# Mutations in an antibody Fv modelled against a VanZ-like protein

The target was a VanZ-like domain-containing protein from Phycisphaerae.

Target sequence: MNSAHGPLRPLARIAFVLYTTALLTATHWPGFSVSGPIDRTDLVIHCGAFCIWACLFYLARFVGGTCPTRRLIWTGVVGICFAAFDESTQPLFQRVFDWWDLLADCVGVLFGLGLIASARRVWPMFRGDLGS

Starting Fv, with heavy (HC) and light (LC) chains each numbered sequentially: VH: DVQLQESGPSLVKPSQTLSLTCSVTGDSIFLNSWSWIRKFPGNRLEYMGYVPFADFAYYNPSLKSRISITRDTSKNQYYLDLNSVTTEDTATYYCANIKRYYWGQGTLVTVSA VL: DIVLTQSPATLSVTPGNSVSLSCRASQSSVYVVHWYQQKSHESPRLLIKATNILESGIPSRFSGSGSGTDFTLSINSVETEDFGMYFCQQFLDYTLTFGGGTKLEIK

In silico complex, binder last:
Amino acid sequence: MNSAHGPLRPLARIAFVLYTTALLTATHWPGFSVSGPIDRTDLVIHCGAFCIWACLFYLARFVGGTCPTRRLIWTGVVGICFAAFDESTQPLFQRVFDWWDLLADCVGVLFGLGLIASARRVWPMFRGDLGS
Amino acid sequence: DVQLQESGPSLVKPSQTLSLTCSVTGDSIFLNSWSWIRKFPGNRLEYMGYVPFADFAYYNPSLKSRISITRDTSKNQYYLDLNSVTTEDTATYYCANIKRYYWGQGTLVTVSA
Amino acid sequence: DIVLTQSPATLSVTPGNSVSLSCRASQSSVYVVHWYQQKSHESPRLLIKATNILESGIPSRFSGSGSGTDFTLSINSVETEDFGMYFCQQFLDYTLTFGGGTKLEIK
């Protein structure tokens, strides 16, 4: 049984699990904060972190089968749900629920979807590695 | 810069409703969570309520039957209503954003006949 | 209900000496506490977050420690500007609680 993806899918899944674990640890660690040159640098980091998360989730192929469009839709849906879960569970670890953080997370997921869609158009051999 | 300013009466009679306004500049109250905190004359701090989103509030259980926190996003203001006050409600009242550590200057409200 | 018990209620100290303020949580699930200072006629100021992380702009003579249910704020070489009220605070599961406070006063 040869997968069309060879070792790429297992590596993507491992990377996703490790990244998601690190992300949840950072967003739930009491007292952890990031500062930078602007007032709300944490929003930029939220956006970037969830953009990366969305890209890794898409590559991991947990849902959507072989259809790239279905995988994009599921990445968006799961990503928004994950952002809501991530932010709403922070008060269990002495952190405050913040609507700006949730908004930045969602924008990050949408940017990730845009990057994936663009990559599929520019480099067909890279789109989903699913027989494009 | 975020600024919080409490306003309202400095004297309230027992059994009346204490009503305070928190005016916020430099940030939107719609997407932020705000709280009311009071300091009693003995320097004890008491959390009164926290509104994480929309009109869904978490109140201190000791106040739950008497307290209401509301907002007007068009004016960017939070409101505190504390019903049936007694002299034990005499305190300095603060509005605050606990996540960003912004506190208002506080307003002293005295409850006496 | 989560209760934070601070002791002593009042602590008198000569400037230059070191002190420790105690905060005990009623439940081990609290895990960490935050420390605030409030001087007369001022709003509370955050000193230490998550038990031992010093807030930006706070002098290094302040430090925090603790584990389980017992937490300590330490001030090395107390200065005259350090007198006032000190509160521990927790925010677990949408519940915000302050301790009863410790008044630090000149001996």
């Amino acid at each position: 049984m040869n997968s069309a993806h060879g070792p790429l899918r297992p590596l993507a899944r491992i990377a996703f699990v490790l990244y998601t674990t690190a992300l949840l640890t950072a967003t739930h660690w009491p007292g952890f904060s990031v500062s930078g040159p602007i007032d709300r640098t944490d929003l930029v980091i939220h956006c970037g972190a969830f953009c990366i998360w969305a890209c890794l989730f898409y590559l991991a192929r947990f849902v959507g089968g072989t259809c790239p469009t279905r995988r994009l839709i599921w990445t968006g849906v799961v990503g928004i749900c994950f952002a809501a879960f991530d932010e709403s569970t922070q008060p269990l670890f002495q952190r405050v629920f913040d609507w700006w953080d949730l908004l930045a997370d969602c924008v990050g997921v949408l940017f990730g979807l845009g990057l994936i869609a663009s990559a599929r158009r520019v480099w067909p051999m890279f789109r989903g590695d699913l027989g494009s | 810069d975020v600024q919080l300013q409490e306003s309202g009466p400095s004297l309230v009679k027992p059994s009346q409703t204490l009503s305070l306004t928190c005016s916020v500049t430099g940030d939107s109250i719609f997407l932020n969570s705000w709280s009311w905190i009071r300091k009693f004359p003995g320097n004890r701090l008491e959390y009164m309520g926290y509104v994480p989103f929309a009109d869904f509030a978490y109140y201190n259980p000791s106040l739950k039957s008497r307290i209401s926190i509301t907002r007007d996003t068009s004016k960017n203001q939070y409101y505190l209503d504390l019903n049936s006050v007694t002299t034990e409600d005499t305190a300095t009242y603060y509005c605050a954003n606990i996540k960003r550590y912004y506190w208002g200057q506080g307003t002293l409200v005295t409850v006496s006949a | 209900d989560i209760v934070l018990t601070q002791s002593p209620a009042t602590l008198s100290v000569t400037p230059g000496n070191s002190v420790s303020l105690s905060c005990r949580a009623s439940q081990s699930s609290v895990y960490v506490v935050h420390w605030y200072q409030q001087k007369s006629h001022e709003s509370p100021r955050l000193l230490i977050k998550a038990t031992n992380i010093l807030e930006s702009g706070i002098p290094s003579r302040f430090s925090g420690s603790g584990s389980g249910t017992d937490f300590t704020l330490s001030i090395n070489s107390v200065e005259t500007e350090d007198f006032g009220m000190y509160f521990c605070q927790q925010f677990l599961d949408y519940t915000l609680t302050f301790g009863g406070g410790t008044k630090l006063e000149i001996k």

Every structure and binding outcome here came from prediction, not measurement.

## The LC CDR3 and HC CDR1 loops

Round 1 introduced LC D93->L into the starting design, which had no reliably modelled pose from which to read the aspartate's contacts. Versus that baseline, the variant was predicted to be the stronger binder, and it was kept. The leucine lay against target P91 and L92, with a main-chain hydrogen bond to P91. This nonpolar patch probably suited leucine better than a charged side chain.

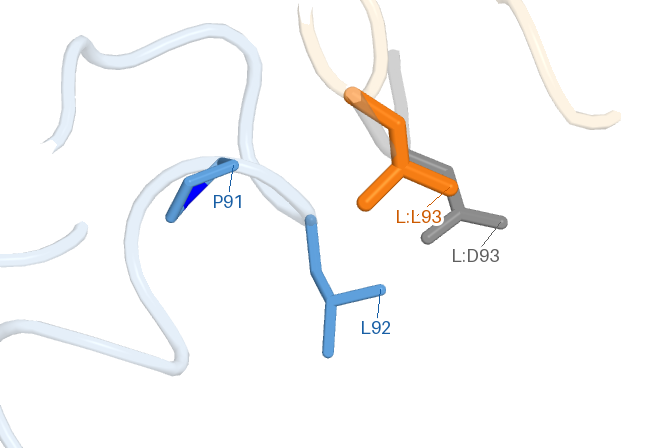
LC D93->L beside target P91 and L92, with the old side chain gray, the new one orange and target residues blue. Only one of the repeated predictions is pictured each time, with dashes for its possible hydrogen bonds; the text counts only contacts that most of the models share.

Round 2 combined HC D27->R/HC L31->F/LC L92->Y. HC D27 had no persistent contact, HC L31 touched target W100, and LC L92 touched target L92 and Q94. With these mutations in place, predicted binding rose, and all were carried forward. The arginine formed a salt bridge with target D39, the phenylalanine met target W100 and hydrogen-bonded through its backbone to target R40, and the tyrosine rested on target L92. Charge pairing may have helped, although HC R100 lost its own bridge to D39 and no mutation was isolated.

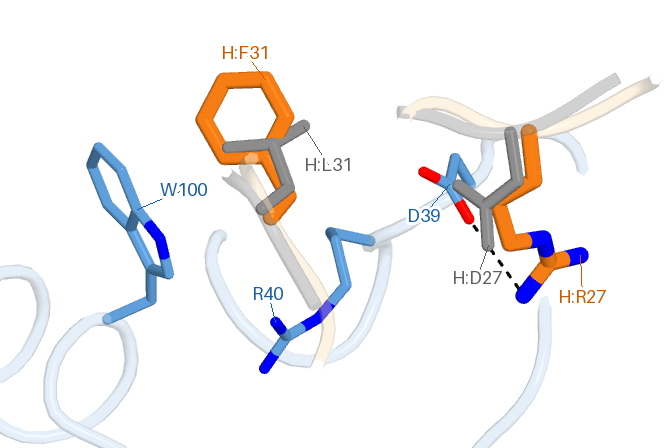
HC L31->F/HC D27->R with target D39, R40 and W100.

Round 3 tested LC F91->N, where the ring had touched target V96 and the backbone had hydrogen-bonded to target Q94. Compared with the baseline, the mutation produced roughly equivalent modelled binding and was not kept. The backbone bond survived, and LC Y94 took up contact with V96, suggesting that the phenylalanine ring was dispensable.

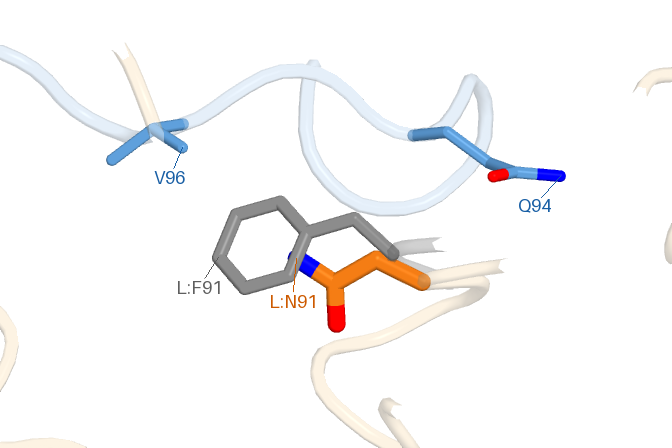
LC F91->N with target Q94 and V96.

Round 4 made the reversion HC F31->L at the residue contacting target R40 and W100. Computed binding afterwards was about the same, and the baseline stood. Leucine preserved the backbone bond to R40 and touched both residues. Either hydrophobic side chain appeared adequate, pointing to HC R27, LC Y92 or both as the source of the gain in round 2.

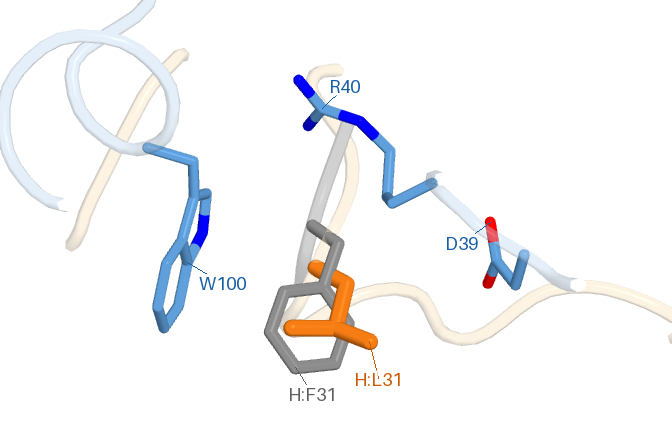
HC F31->L with target D39, R40 and W100.

Round 5 paired HC R27->D/LC L93->G, replacing the arginine bridged to target D39 and the leucine covering target P91 and L92. Versus the baseline, this variant was predicted to be the weaker binder and was dropped. The aspartate put negative charge near D39, while glycine retained only the main-chain bond to P91. Repulsion, lost nonpolar contact or both could have been responsible.

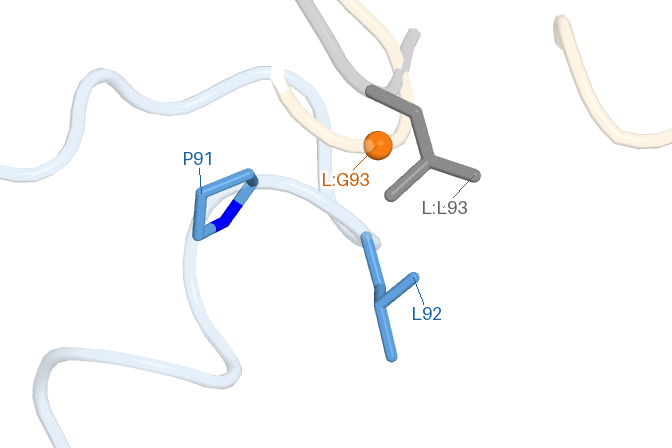
LC L93->G with target P91 and L92.

## Around target Q94, V96 and W99

Round 6 tested HC A54->G/LC F91->N. The alanine, in HC CDR2, had no lasting contact, and the phenylalanine engaged target Q94 and V96. With both in place, modelled binding stayed about level, and neither was adopted. The glycine also stayed clear of the target, and the asparagine held the backbone bond to Q94, consistent with neither original side chain contributing much.

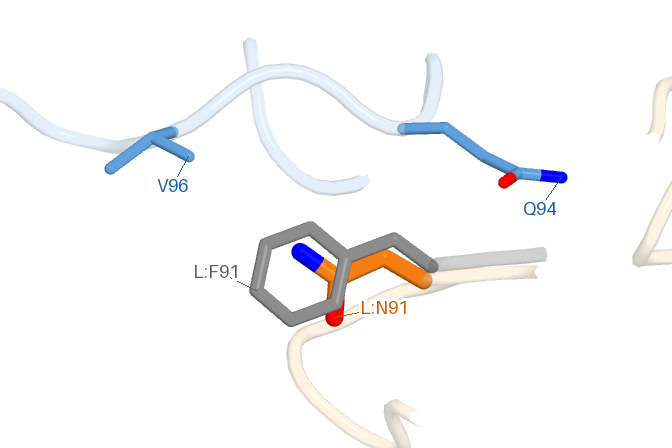
LC F91->N beside target Q94 and V96.

Round 7 introduced HC R27->D/LC F91->Y, altering the salt-bridge partner of target D39 and the ring against target V96. Compared with the baseline, the pair produced looser predicted binding and was discarded. The tyrosine spread over target Q94, R95 and V96, whereas the aspartate made no stable contact. Loss of the salt bridge was a plausible cause, as in round 5, but a cost from the tyrosine could not be excluded.

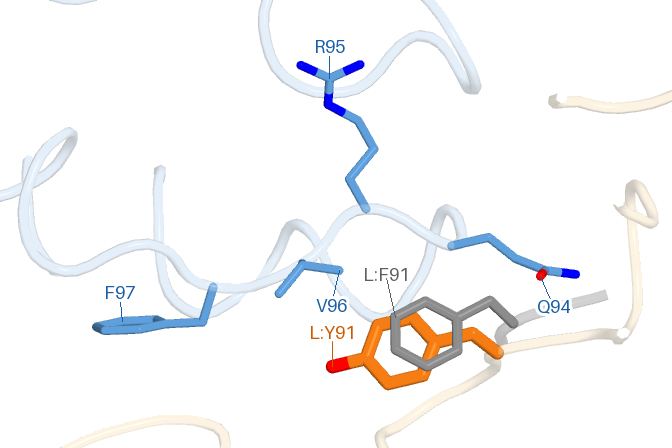
LC F91->Y with target Q94, R95, V96 and F97.

Round 8 combined LC F91->N/LC Y94->S, replacing rings that lay against target V96 and P91, respectively. Predicted binding after these mutations was stronger, and the variant became the baseline. The asparagine kept the backbone bond to target Q94, and the serine only grazed P91. Because LC F91->N alone had been neutral, the serine or the combination probably mattered, but the contacts did not explain the gain.

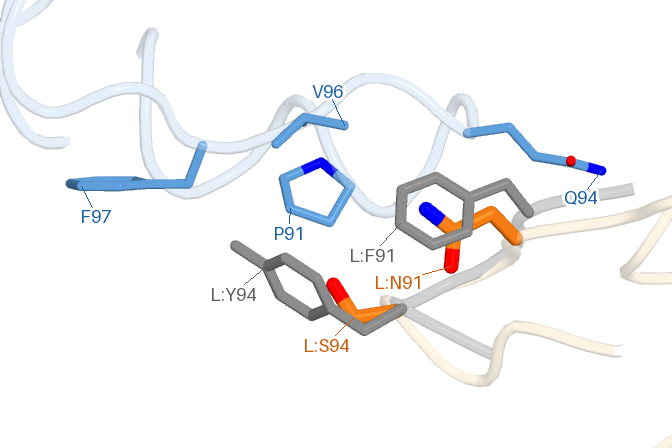
LC F91->N/LC Y94->S with target P91, Q94, V96 and F97.

Round 9 made HC Y58->F at a CDR2 tyrosine with no consistent target contact. Versus the baseline, the variant was computed to be the stronger binder and was retained. The phenylalanine settled against target W99, and HC F31 gained contact with target L43. Removing the polar hydroxyl probably let the ring sit more comfortably against the tryptophan.

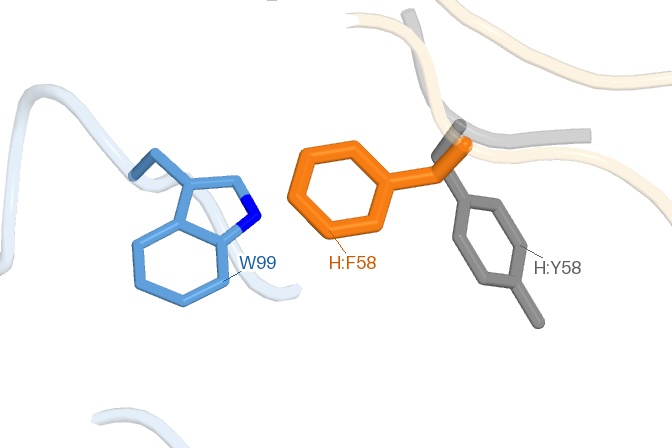
HC Y58->F with target W99.

Round 10 tested LC N91->F/LC Y92->W. The asparagine had a backbone bond to target Q94, and the tyrosine touched target L92. With the pair in place, predicted binding fell, and the baseline stood. The phenylalanine regained target V96, while the tryptophan touched target L92 and Q94 and hydrogen-bonded to the L92 backbone. These added contacts did not account for the decline, though the loop may have accommodated the extra bulk poorly.

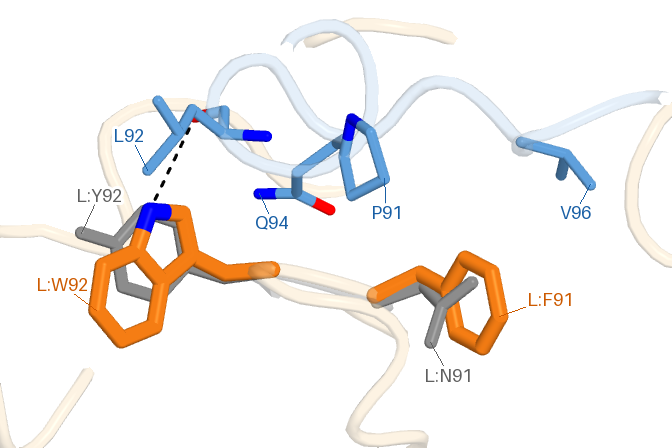
LC N91->F/LC Y92->W with target P91, L92, Q94 and V96.

## HC CDR1 near target R40

Round 11 introduced HC N32->D at a residue that only brushed target R40 and W100. Compared with the baseline, it produced about equivalent computed binding and was not kept. The aspartate formed a salt bridge with R40 but also approached the negatively charged target D98, so attraction and repulsion may have cancelled.

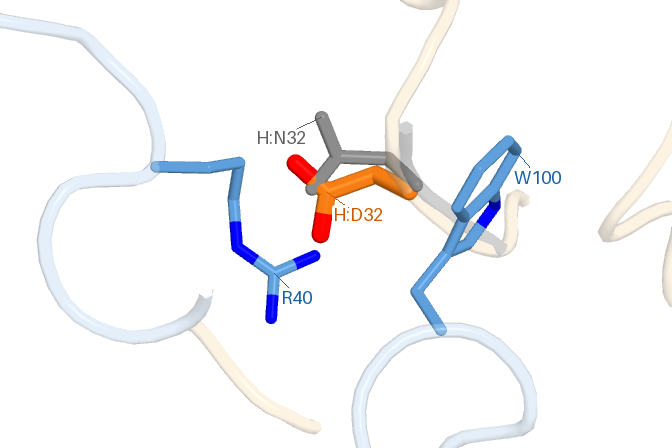
HC N32->D with target R40 and W100.

## The LC loops around target P91 to Q94

Round 12 combined LC V32->S/LC L93->W. The CDR1 valine touched target P30 and Q94, with a backbone bond to the latter, and the leucine engaged target P91 and L92. Modelled binding afterwards was weaker, and the pair was dropped. The serine merely touched Q94, and the tryptophan touched L92 without the main-chain bond to P91. LC V30 and LC H34 also lost their hydrogen bonds to Q94, suggesting that one or both size changes had unseated the loops.

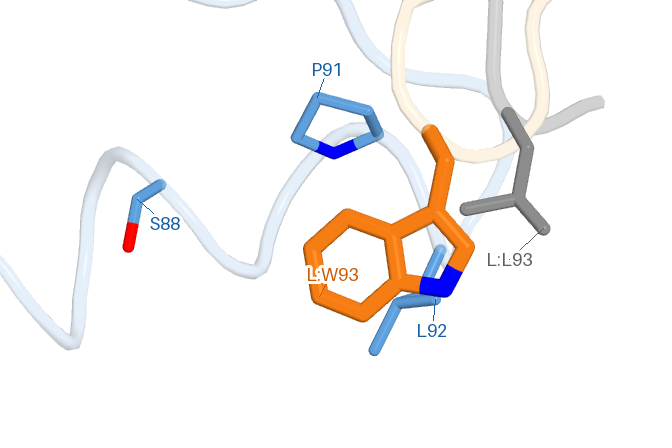
LC L93->W with target S88, P91 and L92.

Round 13 tested LC L93->G alone, removing the side chain that covered target P91 and L92. Versus the baseline, the variant was predicted to be a far weaker binder and was discarded. Glycine preserved the main-chain bond to P91, but the nonpolar contacts vanished, as did the bond from LC V30 to target Q94. Together with the aspartate and tryptophan variants, this suggested that a medium-sized hydrophobic side chain anchored the loop.

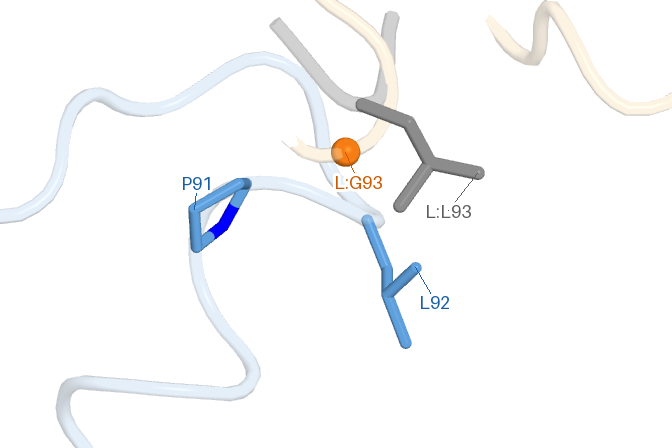
LC L93->G beside target P91 and L92.

Round 14 made the reversions HC R27->D/HC F58->Y/LC Y92->L, at residues touching target D39, W99 and L92, respectively. With these in place, computed binding fell, and none was kept. The aspartate sat near the like-charged D39, the tyrosine lost W99, and the leucine touched target L92 and Q94. Hydrogen bonds from HC Y50 to target W99 and from the HC P52 backbone to target W100 also disappeared. The HC losses offered a likely explanation, although individual effects were unresolved.

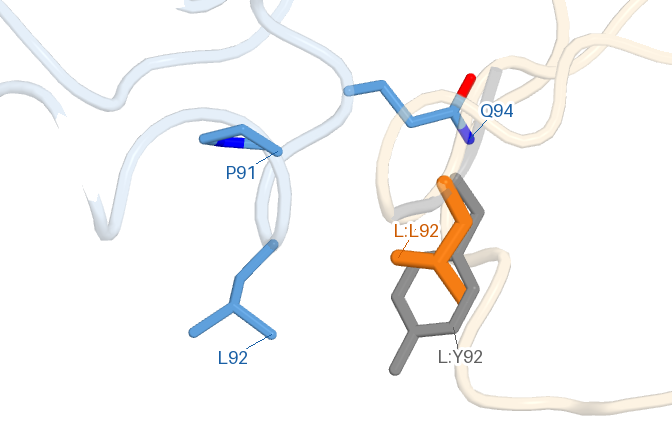
LC Y92->L with target P91, L92 and Q94.

Round 15 paired LC V30->Q/LC I53->S. The valine's backbone bonded to target Q94, and the CDR2 isoleucine lay against target G31. Compared with the baseline, the pair produced much looser predicted binding and was dropped. The glutamine only skimmed target L92 and Q94, and the serine made no sustained contact. HC hydrogen bonds to target W99 and W100 were lost as well, so the disturbance may have spread across the interface.

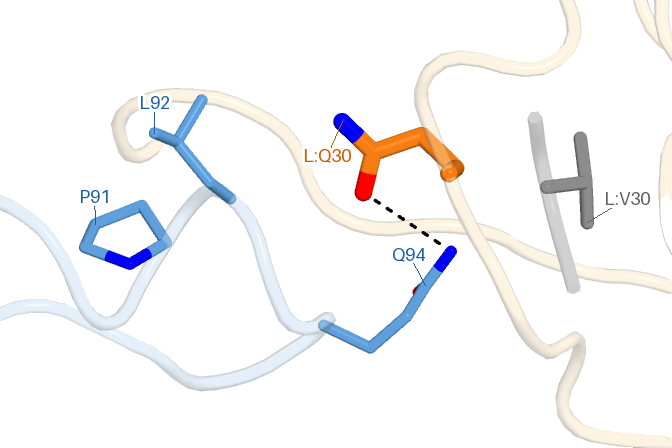
LC V30->Q with target P91, L92 and Q94.

## The target D39 and R40 region and the LC contacts

Round 16 introduced HC F30->T/HC R100->Y. The phenylalanine touched target W100, and the CDR3 arginine sat near the similarly positive target R40. Predicted binding afterwards was stronger, and both were carried forward. The threonine made only glancing contact with W100, while the tyrosine hydrogen-bonded to R40. Exchanging repulsion for a hydrogen bond was a plausible benefit, although HC R27 now lay near R40 and neither mutation was tested alone.

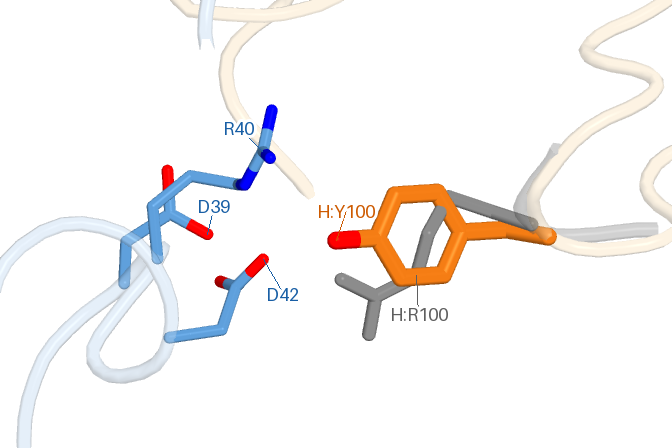
HC R100->Y with target D39, R40 and D42.

Round 17 combined HC R27->N/LC A50->P/LC Y92->R. The original residues bridged to target D39, touched target P30 and touched target L92, respectively. Versus the baseline, the variant was predicted to be a much weaker binder and was discarded. The asparagine hydrogen-bonded to D39, but the proline and the new arginine made only marginal contacts. LC H34, LC K49 and LC I53 lost interactions with target Q94, S33 and G31, respectively. Proline may have distorted LC CDR2, though the other mutations could also have contributed.

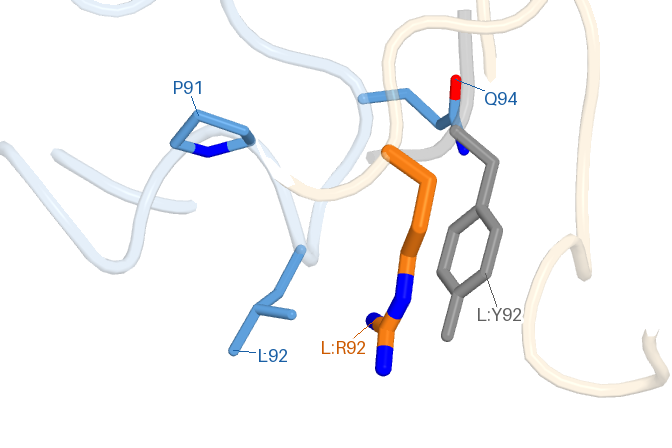
LC Y92->R with target P91, L92 and Q94.

## The whole interface

The best design came from round 16 and was predicted to bind far better than the start. It carried HC D27->R/F30->T/L31->F/Y58->F/R100->Y and LC F91->N/L92->Y/D93->L/Y94->S.

Final sequence: VH: DVQLQESGPSLVKPSQTLSLTCSVTGRSITFNSWSWIRKFPGNRLEYMGYVPFADFAFYNPSLKSRISITRDTSKNQYYLDLNSVTTEDTATYYCANIKYYYWGQGTLVTVSA VL: DIVLTQSPATLSVTPGNSVSLSCRASQSSVYVVHWYQQKSHESPRLLIKATNILESGIPSRFSGSGSGTDFTLSINSVETEDFGMYFCQQNYLSTLTFGGGTKLEIK

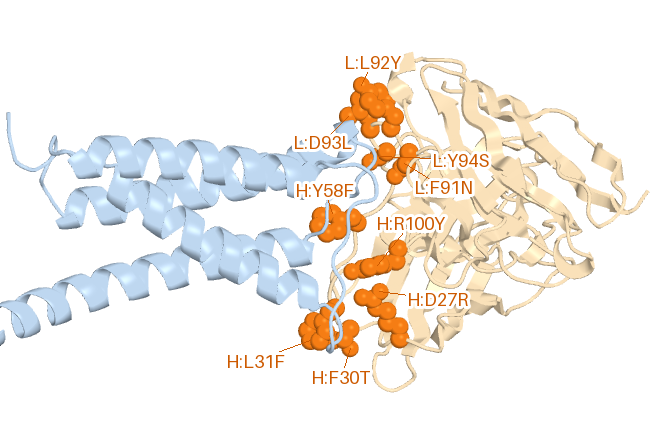
The final complex, with the target pale blue, the binder pale orange and side chains that differ from the start as orange spheres.

The predictions most clearly favored leucine at LC 93 against target P91 and L92, and phenylalanine at HC 58 against target W99, each supported by a single mutation. HC Y50, HC P52, HC F53 and either phenylalanine or leucine at HC 31 completed the cover of target W99 and W100. Evidence from combined mutations favored arginine at HC 27 near target D39, a neutral hydrogen-bonding tyrosine at HC 100 near target R40, tyrosine at LC 92, and small polar residues together at LC 91 and 94. HC K99, never varied, paired with target D98 and D101.

The favored models also held target Q94 with hydrogen bonds from LC H34 and the backbones of LC V30, V32 and N91, while nonpolar LC A50 and I53 met target P30 and G31. The predictions disfavored variants that disturbed this arrangement, placed glycine or aspartate at LC 93, restored aspartate at HC 27, or included tryptophan at LC 92 or 93. Extra contacts alone did not ensure stronger predicted binding.